User: What chemical problem does this site on the Bacillales spore coat protein pose for a binder?

Advisor: It mixes greasy helical surfaces with charged residues and a strand offering backbone hydrogen bonds. A binder has to cover the nonpolar parts without stranding polar groups. Structures and effects on binding here all come from computation, with nothing measured.

User: The target sequence is: MSSNKEESEHVLCGALVELKSFQDLLKDSPTKYFGNLLAKIVGTDTIPFFLITKTGDLLSLIDTDECFETNYFRVESIDREKCCTTISLLRPLDIEGNLCNSLCDVVRLEKSPTCKVVDLSSVCAIQPLDTKLLTRKIIIEPKW

The starting 69-residue minibinder, our first template, is: NEKLRRYLRRLRRTRRLLRRRREEFKRIARSYPEDVSNEEKEEEVDRFFEKAENFYDKLIEFLGLVLRQ

Modelled complex:
């Protein structure tokens, strides 16, 4: 027996667990050699996504150390019992390689070390960005 | 909410495209220089796409719950 709120939160948490799982396969395949192949075909070890709040807006978070704001996230870990998700912030870059605030100018995403914990109760949608895997050609820079 | 219904249709379309992409990835994997059998390559592709399809299944389920509110 679950309330609509608990049921939807459980489903969303489960979705993020699945996202983390296939993102991890891009990095850590059971066969050493094949893991590199999946990464080459997909072009990245990251499946970036937006979070859409209940007001219909894209969630925006700030990295105060690097002084950038972003809507682009990478899932890093999920606490399945509490449905708490740790995400990392991706740096949105334009064609010149500069940080940009406009969604229309973003051509690259760069990993950052900044992580945030997100309360999923305020989220009404996850929008994964299209990659070579998912139908569109978006350049995502994996950075080590 | 009409924006969310458009998003739901887009998710369903993407899920269908993933099923076709699975077969394409198997063809690509078979052409890759091999340390492993084609059967092992195809199993890895299947495992990856099963997870990706599960992700989209859960997103579609979630959006269905949101739309019922």
């Amino acid at each position: 027996m679950s309330s609509n709120k608990e049921e939807s939160e459980h489903v969303l948490c489960g979705a993020l667990v699945e996202l983390k799982s296939f993102q991890d396969l891009l990095k850590d395949s059971p066969t050493k050699y094949f893991g590199n192949l999946l990464a080459k075909i997909v072009g990245t070890d990251t499946i970036p996504f937006f979070l859409i709040t209940k007001t219909g807006d894209l969630l925006s978070l700030i990295d105060t150390d690097e002084c950038f704001e972003t809507n682009y996230f990478r899932v890093e870990s999920i606490d399945r019992e509490k449905c708490c998700t740790t995400i990392s912030l991706l740096r949105p870059l334009d064609i010149e390689g500069n940080l940009c605030n406009s969604l229309c100018d973003v051509v690259r995403l760069e990993k950052s070390p900044t992580c945030k914990v997100v309360d999923l109760s305020s989220v009404c949608a996850i929008q994964p960005l299209d990659t070579k895997l998912l139908t569109r050609k978006i350049i995502i820079e994996p950075k080590w | 909410n009409e924006k969310l219904r458009r998003y739901l249709r887009r998710l369903r379309r993407t899920r269908r495209l993933l099923r076709r992409r699975r077969e394409e990835f198997k063809r690509i994997a078979r052409s890759y220089p091999e340390d492993v059998s084609n059967e092992e390559k195809e199993e890895e592709v299947d495992r990856f796409f099963e997870k990706a399809e599960n992700f989209y299944d859960k997103l579609i389920e979630f959006l269905g719950l949101v739309l019922r509110q």

If mutations D35->N, R47->I and F55->Y go into the binder, is the complex more or less stable?

Advisor: Less stable, by prediction. Binder F55, on helix 2, lies against target A15, E18, L19, F22 and P128. The candidate docks differently, with Y55 against target F22, L25, L26 and V42. Position 47 loses a faint contact, and loop position 35 makes no lasting one either way. The hydroxyl may suit the original nonpolar site poorly, but no mutation is isolated.

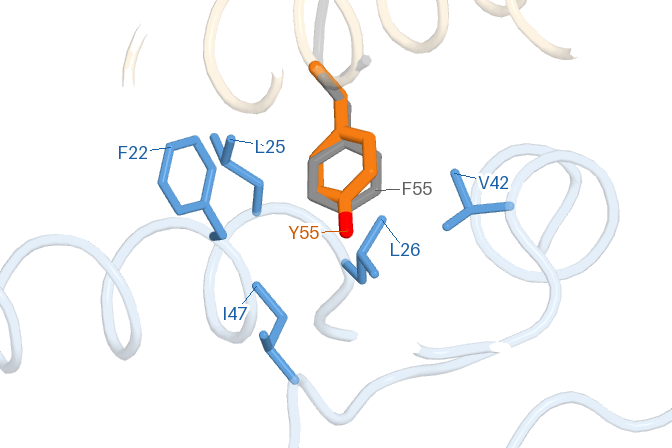
F55->Y near target F22, L25, L26 and V42, with the old binder overlaid on the new pose (old side chain gray, new orange, target blue). Throughout, dashed lines are the polar contacts of just the one model drawn; only those that persist from model to model count as bonds in the text.

User: How does a candidate with Y7->E and L65->A compare with the template in affinity?

Advisor: It is predicted to fall far short, with no reliable docking arrangement. Binder Y7, on helix 1, rests on target A125, I126 and Q127 and hydrogen-bonds to their strand's backbone, while L65 covers target E7, S8 and V11. Losing either bulky side chain could be responsible.

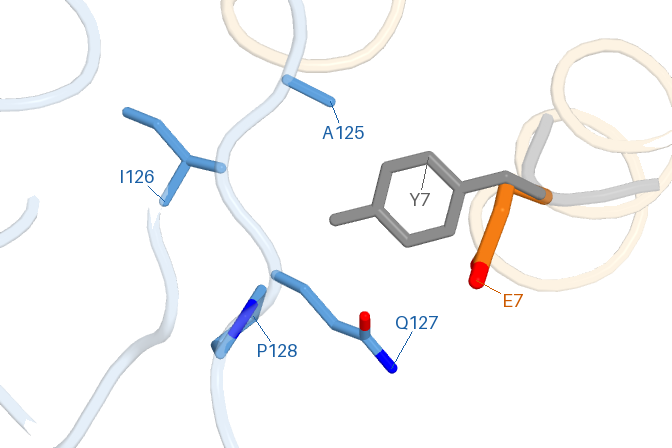
Y7->E overlaid on the earlier pose, beside target A125, I126, Q127 and P128.

User: Assess whether E44->L, K58->L and E61->K damage binding.

Advisor: They don't; predicted binding improves, and this becomes the template. Along helix 2, L44 trades a hydrogen bond with target S29 for packing that reaches target L37 and L38. L58 covers target V11, G14 and A15, leaving target E18 behind, and K61 forms a salt bridge with target E7. Nonpolar burial and charge pairing plausibly help, though their shares are unknown.

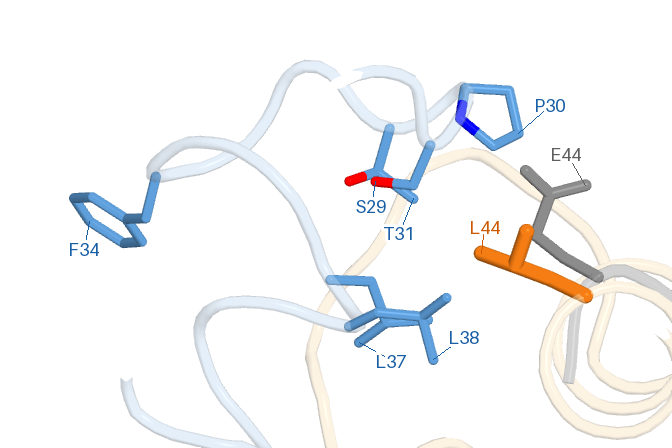
E44->L among target S29, P30, F34, L37 and L38.

User: Would L58->V with K61->P make the complex more or less stable?

Advisor: Less stable in the model. The shorter V58 reaches only target A15, and P61 loses both the salt bridge and the contact with target V11. Proline may also distort the helix, consistent with binder L65 slipping off target E7 and S8.

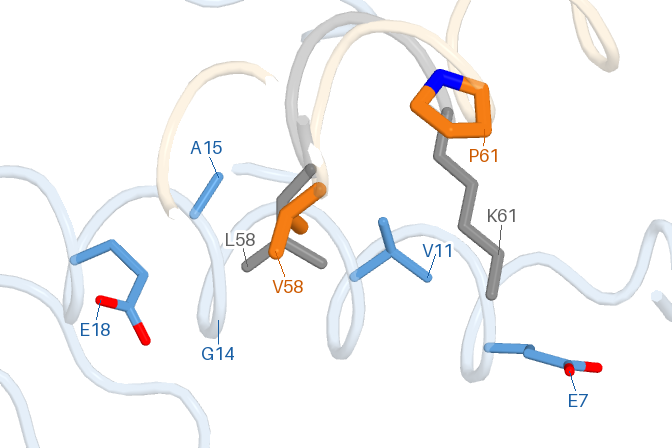
L58->V and K61->P opposite target E7, V11, G14 and A15.

User: How does V66->L compare with the template?

Advisor: Its predicted affinity matches closely, so the template stays. Near the end of helix 2, leucine settles against target C124, which valine only grazes. Binder L59 meanwhile loses target P128, perhaps offsetting that gain.

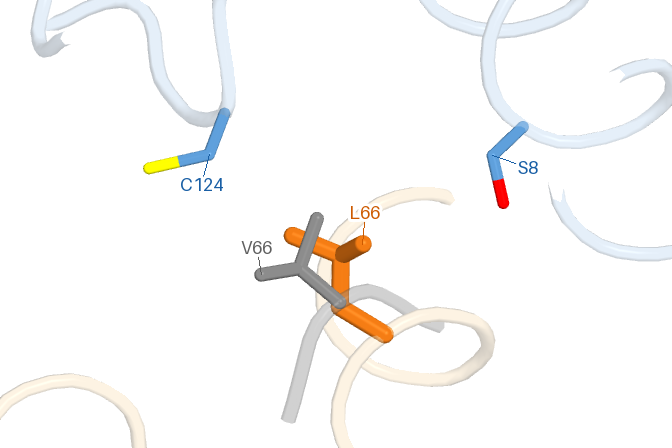
V66->L near target S8 and C124.

User: Do Y7->H, F25->Y and L58->K damage binding?

Advisor: They do; predicted binding suffers greatly, and the binder shifts. H7 leaves target I126 and Q127 for target L129 and D130. Y25, on helix 1, swaps target V42 for L37, and K58 moves to target F22. All three add polarity, but the rearrangement obscures individual effects.

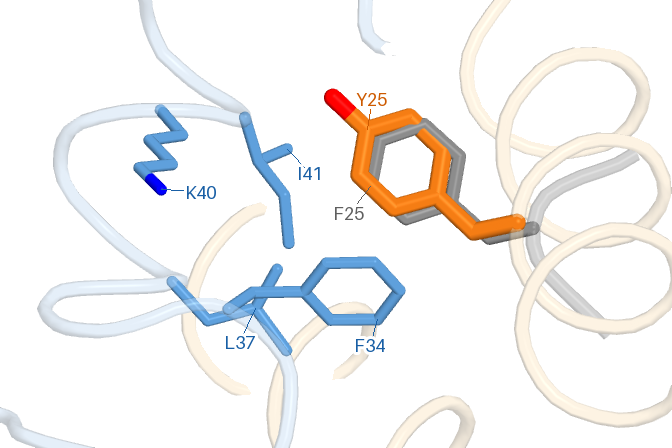
F25->Y near target F34, L37, K40 and I41, with the old binder overlaid on the new pose.

User: With R10->Y, L58->E and K61->D, is the complex more or less stable?

Advisor: Much less stable, as modelled. Position 10 only brushes the target either way. E58 keeps just target A15, and D61 loses the salt bridge. Both new carboxylates sit near target E7 and E18, so repulsion is a likely contributor.

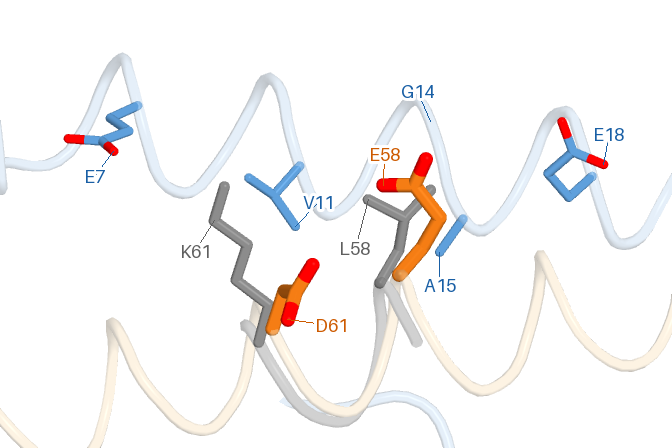
L58->E and K61->D facing target E7, V11, A15 and E18.

User: How does the candidate carrying Y32->E, V36->F and K41->Y compare?

Advisor: It falls far below the template in predicted affinity and docks differently. The loop's Y32 covers target L37, K40 and I41, whereas neither E32 nor F36 holds a contact. Y41 meets target F34, where lysine met target L37. Losing the loop's aromatic cover may matter, though it isn't tested alone.

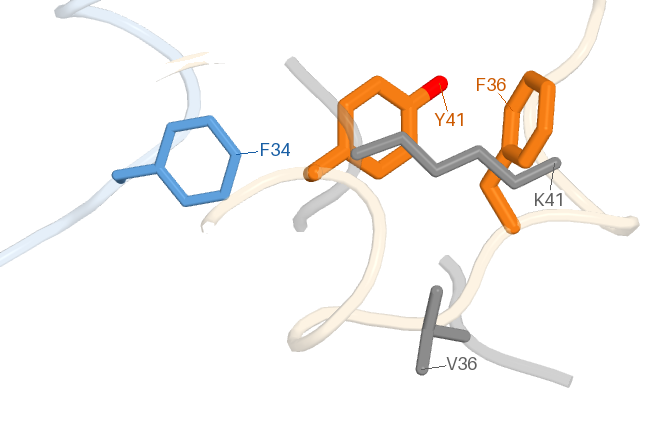
K41->Y and V36->F with target F34, the old binder overlaid on the new pose.

User: Assess whether V45->Y harms binding.

Advisor: It does; predicted binding weakens. On helix 2, valine has no lasting contact, while tyrosine reaches target F34, L37 and L38. However, binder F25 loses target V42 and binder K41 loses target L37, suggesting the ring displaces useful packing.

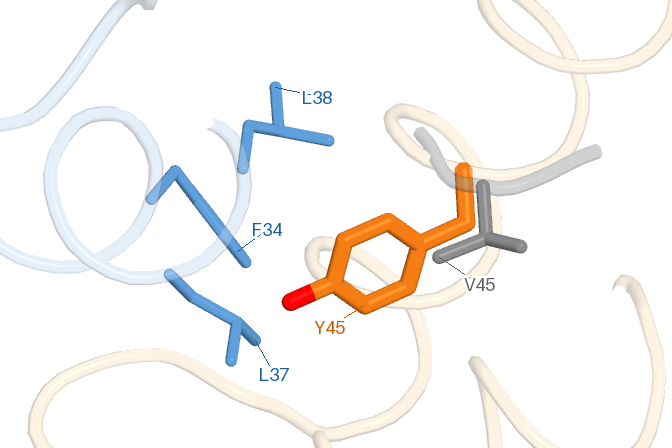
V45->Y against target F34, L37 and L38.

User: Does F25->Y alone make the complex more or less stable?

Advisor: Less stable, the prediction says. Phenylalanine rests on target I41 and V42; tyrosine keeps I41 but exchanges V42 for L37. Binder Y7 also loses target Q127. This greasy patch probably compensates poorly for burying a hydroxyl.

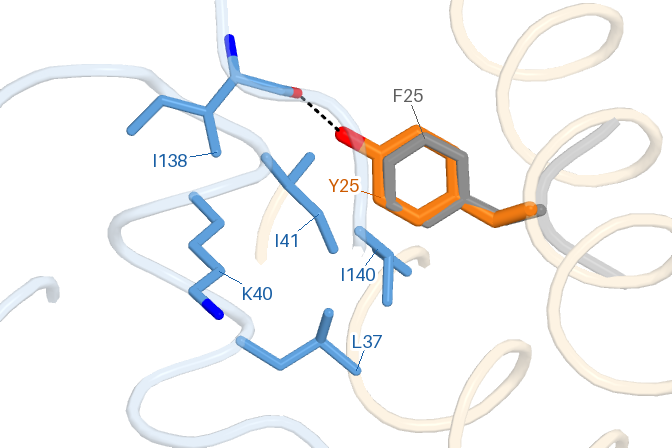
F25->Y near target L37, K40 and I41, with the old binder overlaid on the new pose.

User: How does L4->I measure up against the template?

Advisor: Predicted affinity is about equal, and it isn't kept. Early in helix 1, isoleucine gives up leucine's contact with target C124, while binder L63 picks up target A125. That edge contact seems dispensable.

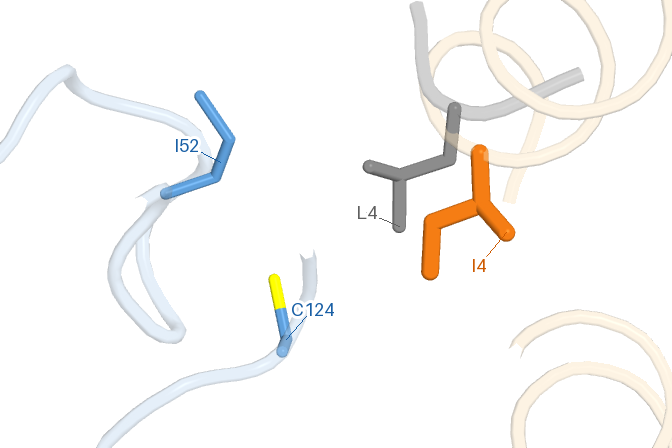
L4->I near target I52 and C124.

User: Is A52->Q damaging to binding?

Advisor: It isn't; predicted binding improves, giving a new template. Both side chains lie against target F22 from helix 2. Glutamine might cover more of the ring, but the unchanged contacts don't explain the gain.

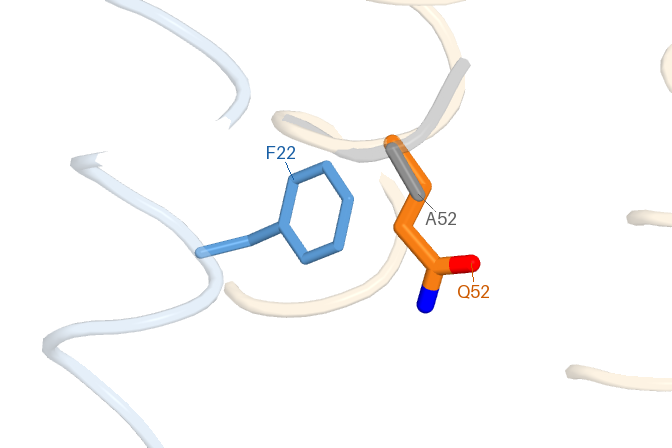
A52->Q beside target F22.

User: If R10->S, Q52->L and F55->D go in, is the complex more or less stable?

Advisor: Far less stable by prediction, with no dependable binding mode. R10 only grazes target Q127, Q52 touches target F22, and F55 sits among target A15, L19, F22 and P128. Putting a charge into that nonpolar site is the likeliest cause, although the other mutations may contribute.

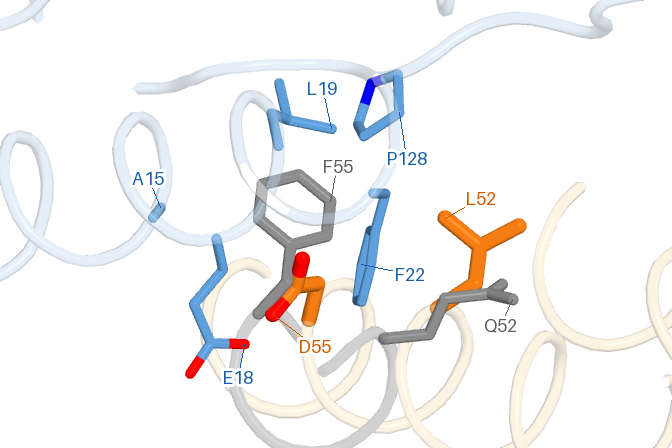
F55->D and Q52->L with target A15, L19, F22 and P128.

User: How does N54->R compare with the template?

Advisor: It matches closely in predicted affinity, so N54 stays. Arginine keeps this helix 2 position against target E18 and adds a salt bridge. Such a pair may gain little over its interactions with water.

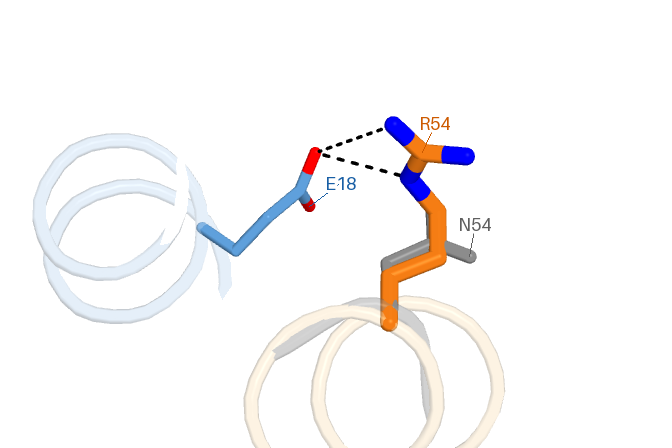
N54->R beside target E18.

User: Assess whether N54->Y damages binding.

Advisor: It does; predicted binding drops sharply. Tyrosine touches target E18 just as asparagine does, so the contacts leave the loss unexplained. Size alone seems insufficient, since arginine is tolerated; a rigid ring may suit this acidic neighbor poorly.

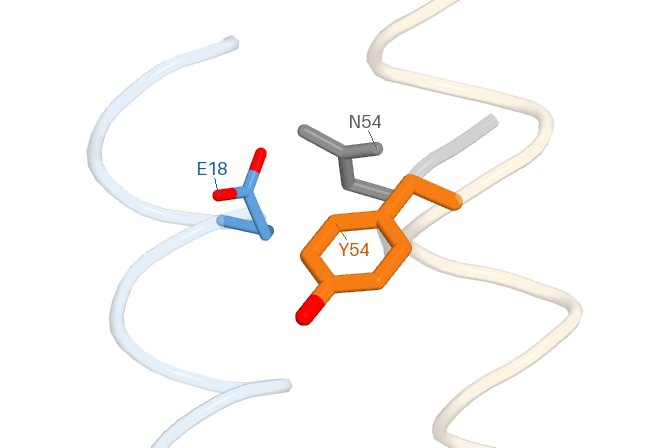
N54->Y beside target E18.

User: Would L63->H leave the complex more or less stable?

Advisor: About equally stable in the model, and the template stands. Leucine, late in helix 2, just brushes target C124. Histidine lies on target A125 and hydrogen-bonds to the backbone of target I126, but binder F62 loses target V11, possibly cancelling the benefit.

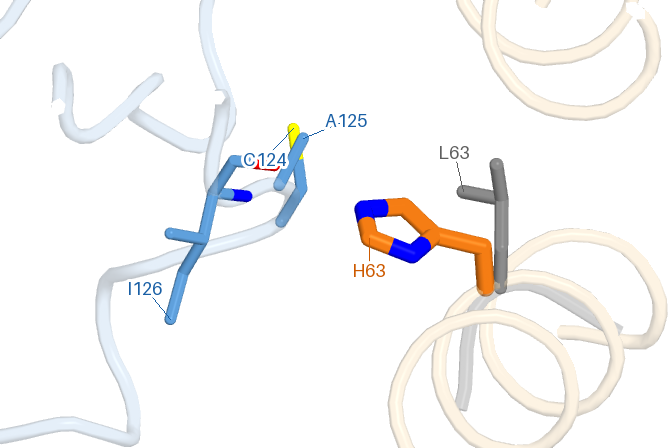
L63->H near target C124, A125 and I126.

User: How does a candidate with L11->Y and R47->E compare?

Advisor: It is predicted to outperform the template and replaces it. On helix 1, L11 has no lasting contact, whereas Y11 hydrogen-bonds to the backbone of target I126. Binder R10 now also hydrogen-bonds to target Q127, though binder Y56 and F62 lose some packing. E47 touches target L25 as arginine did. The new bonds offer an explanation, but neither mutation is isolated.

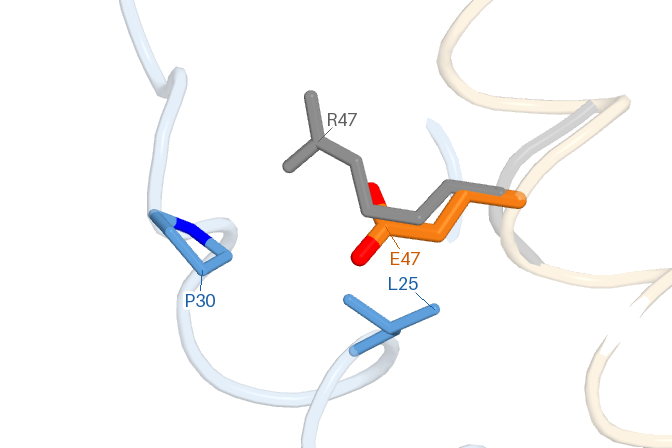
R47->E near target L25 and P30.

User: Which design is best overall?

Advisor: That candidate, which carries L11->Y, E44->L, R47->E, A52->Q, K58->L and E61->K. Its interface is modelled with confidence, and its predicted binding is far better than the start's.

Its sequence is: NEKLRRYLRRYRRTRRLLRRRREEFKRIARSYPEDVSNEEKEELVDEFFEKQENFYDLLIKFLGLVLRQ

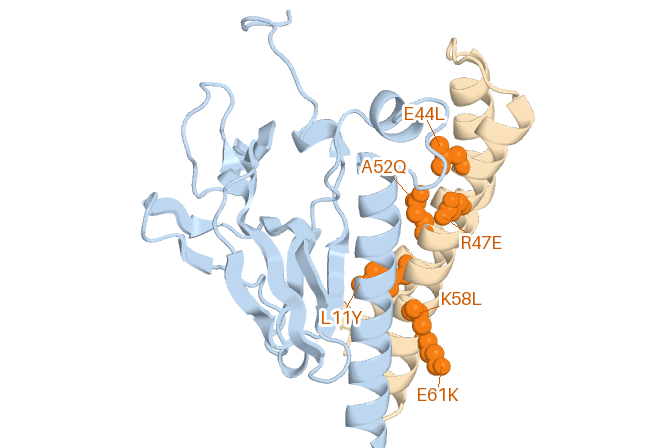
The final complex, with the target pale blue, the binder pale orange and side chains that differ from the start as orange spheres.

User: What does this target want from a binder?

Advisor: The predictions favor a long nonpolar face. Binder F48 and F55 flank target F22, while L58, L59, F62 and L65 follow the target's first helix. Binder F25, Y32 and L44 cover the patch around target L37 to V42. Phenylalanine beats tyrosine at 25, and glutamine beats alanine at 52.

Along target A125 to Q127, the favored design supplies packing from Y7 and hydrogen bonds from R10 and Y11. It keeps lysine at 61, although the salt bridge to target E7 is absent from the final model. Several of these preferences rest on contacts or grouped mutations.

The predictions disfavor tyrosine at binder 45 and 54 and, less certainly, polar groups at 55, acids at 58 and 61, proline at 61, and removing the tyrosines at 7 and 32. Added contacts at 54, 63 and 66 bring no clear predicted gain.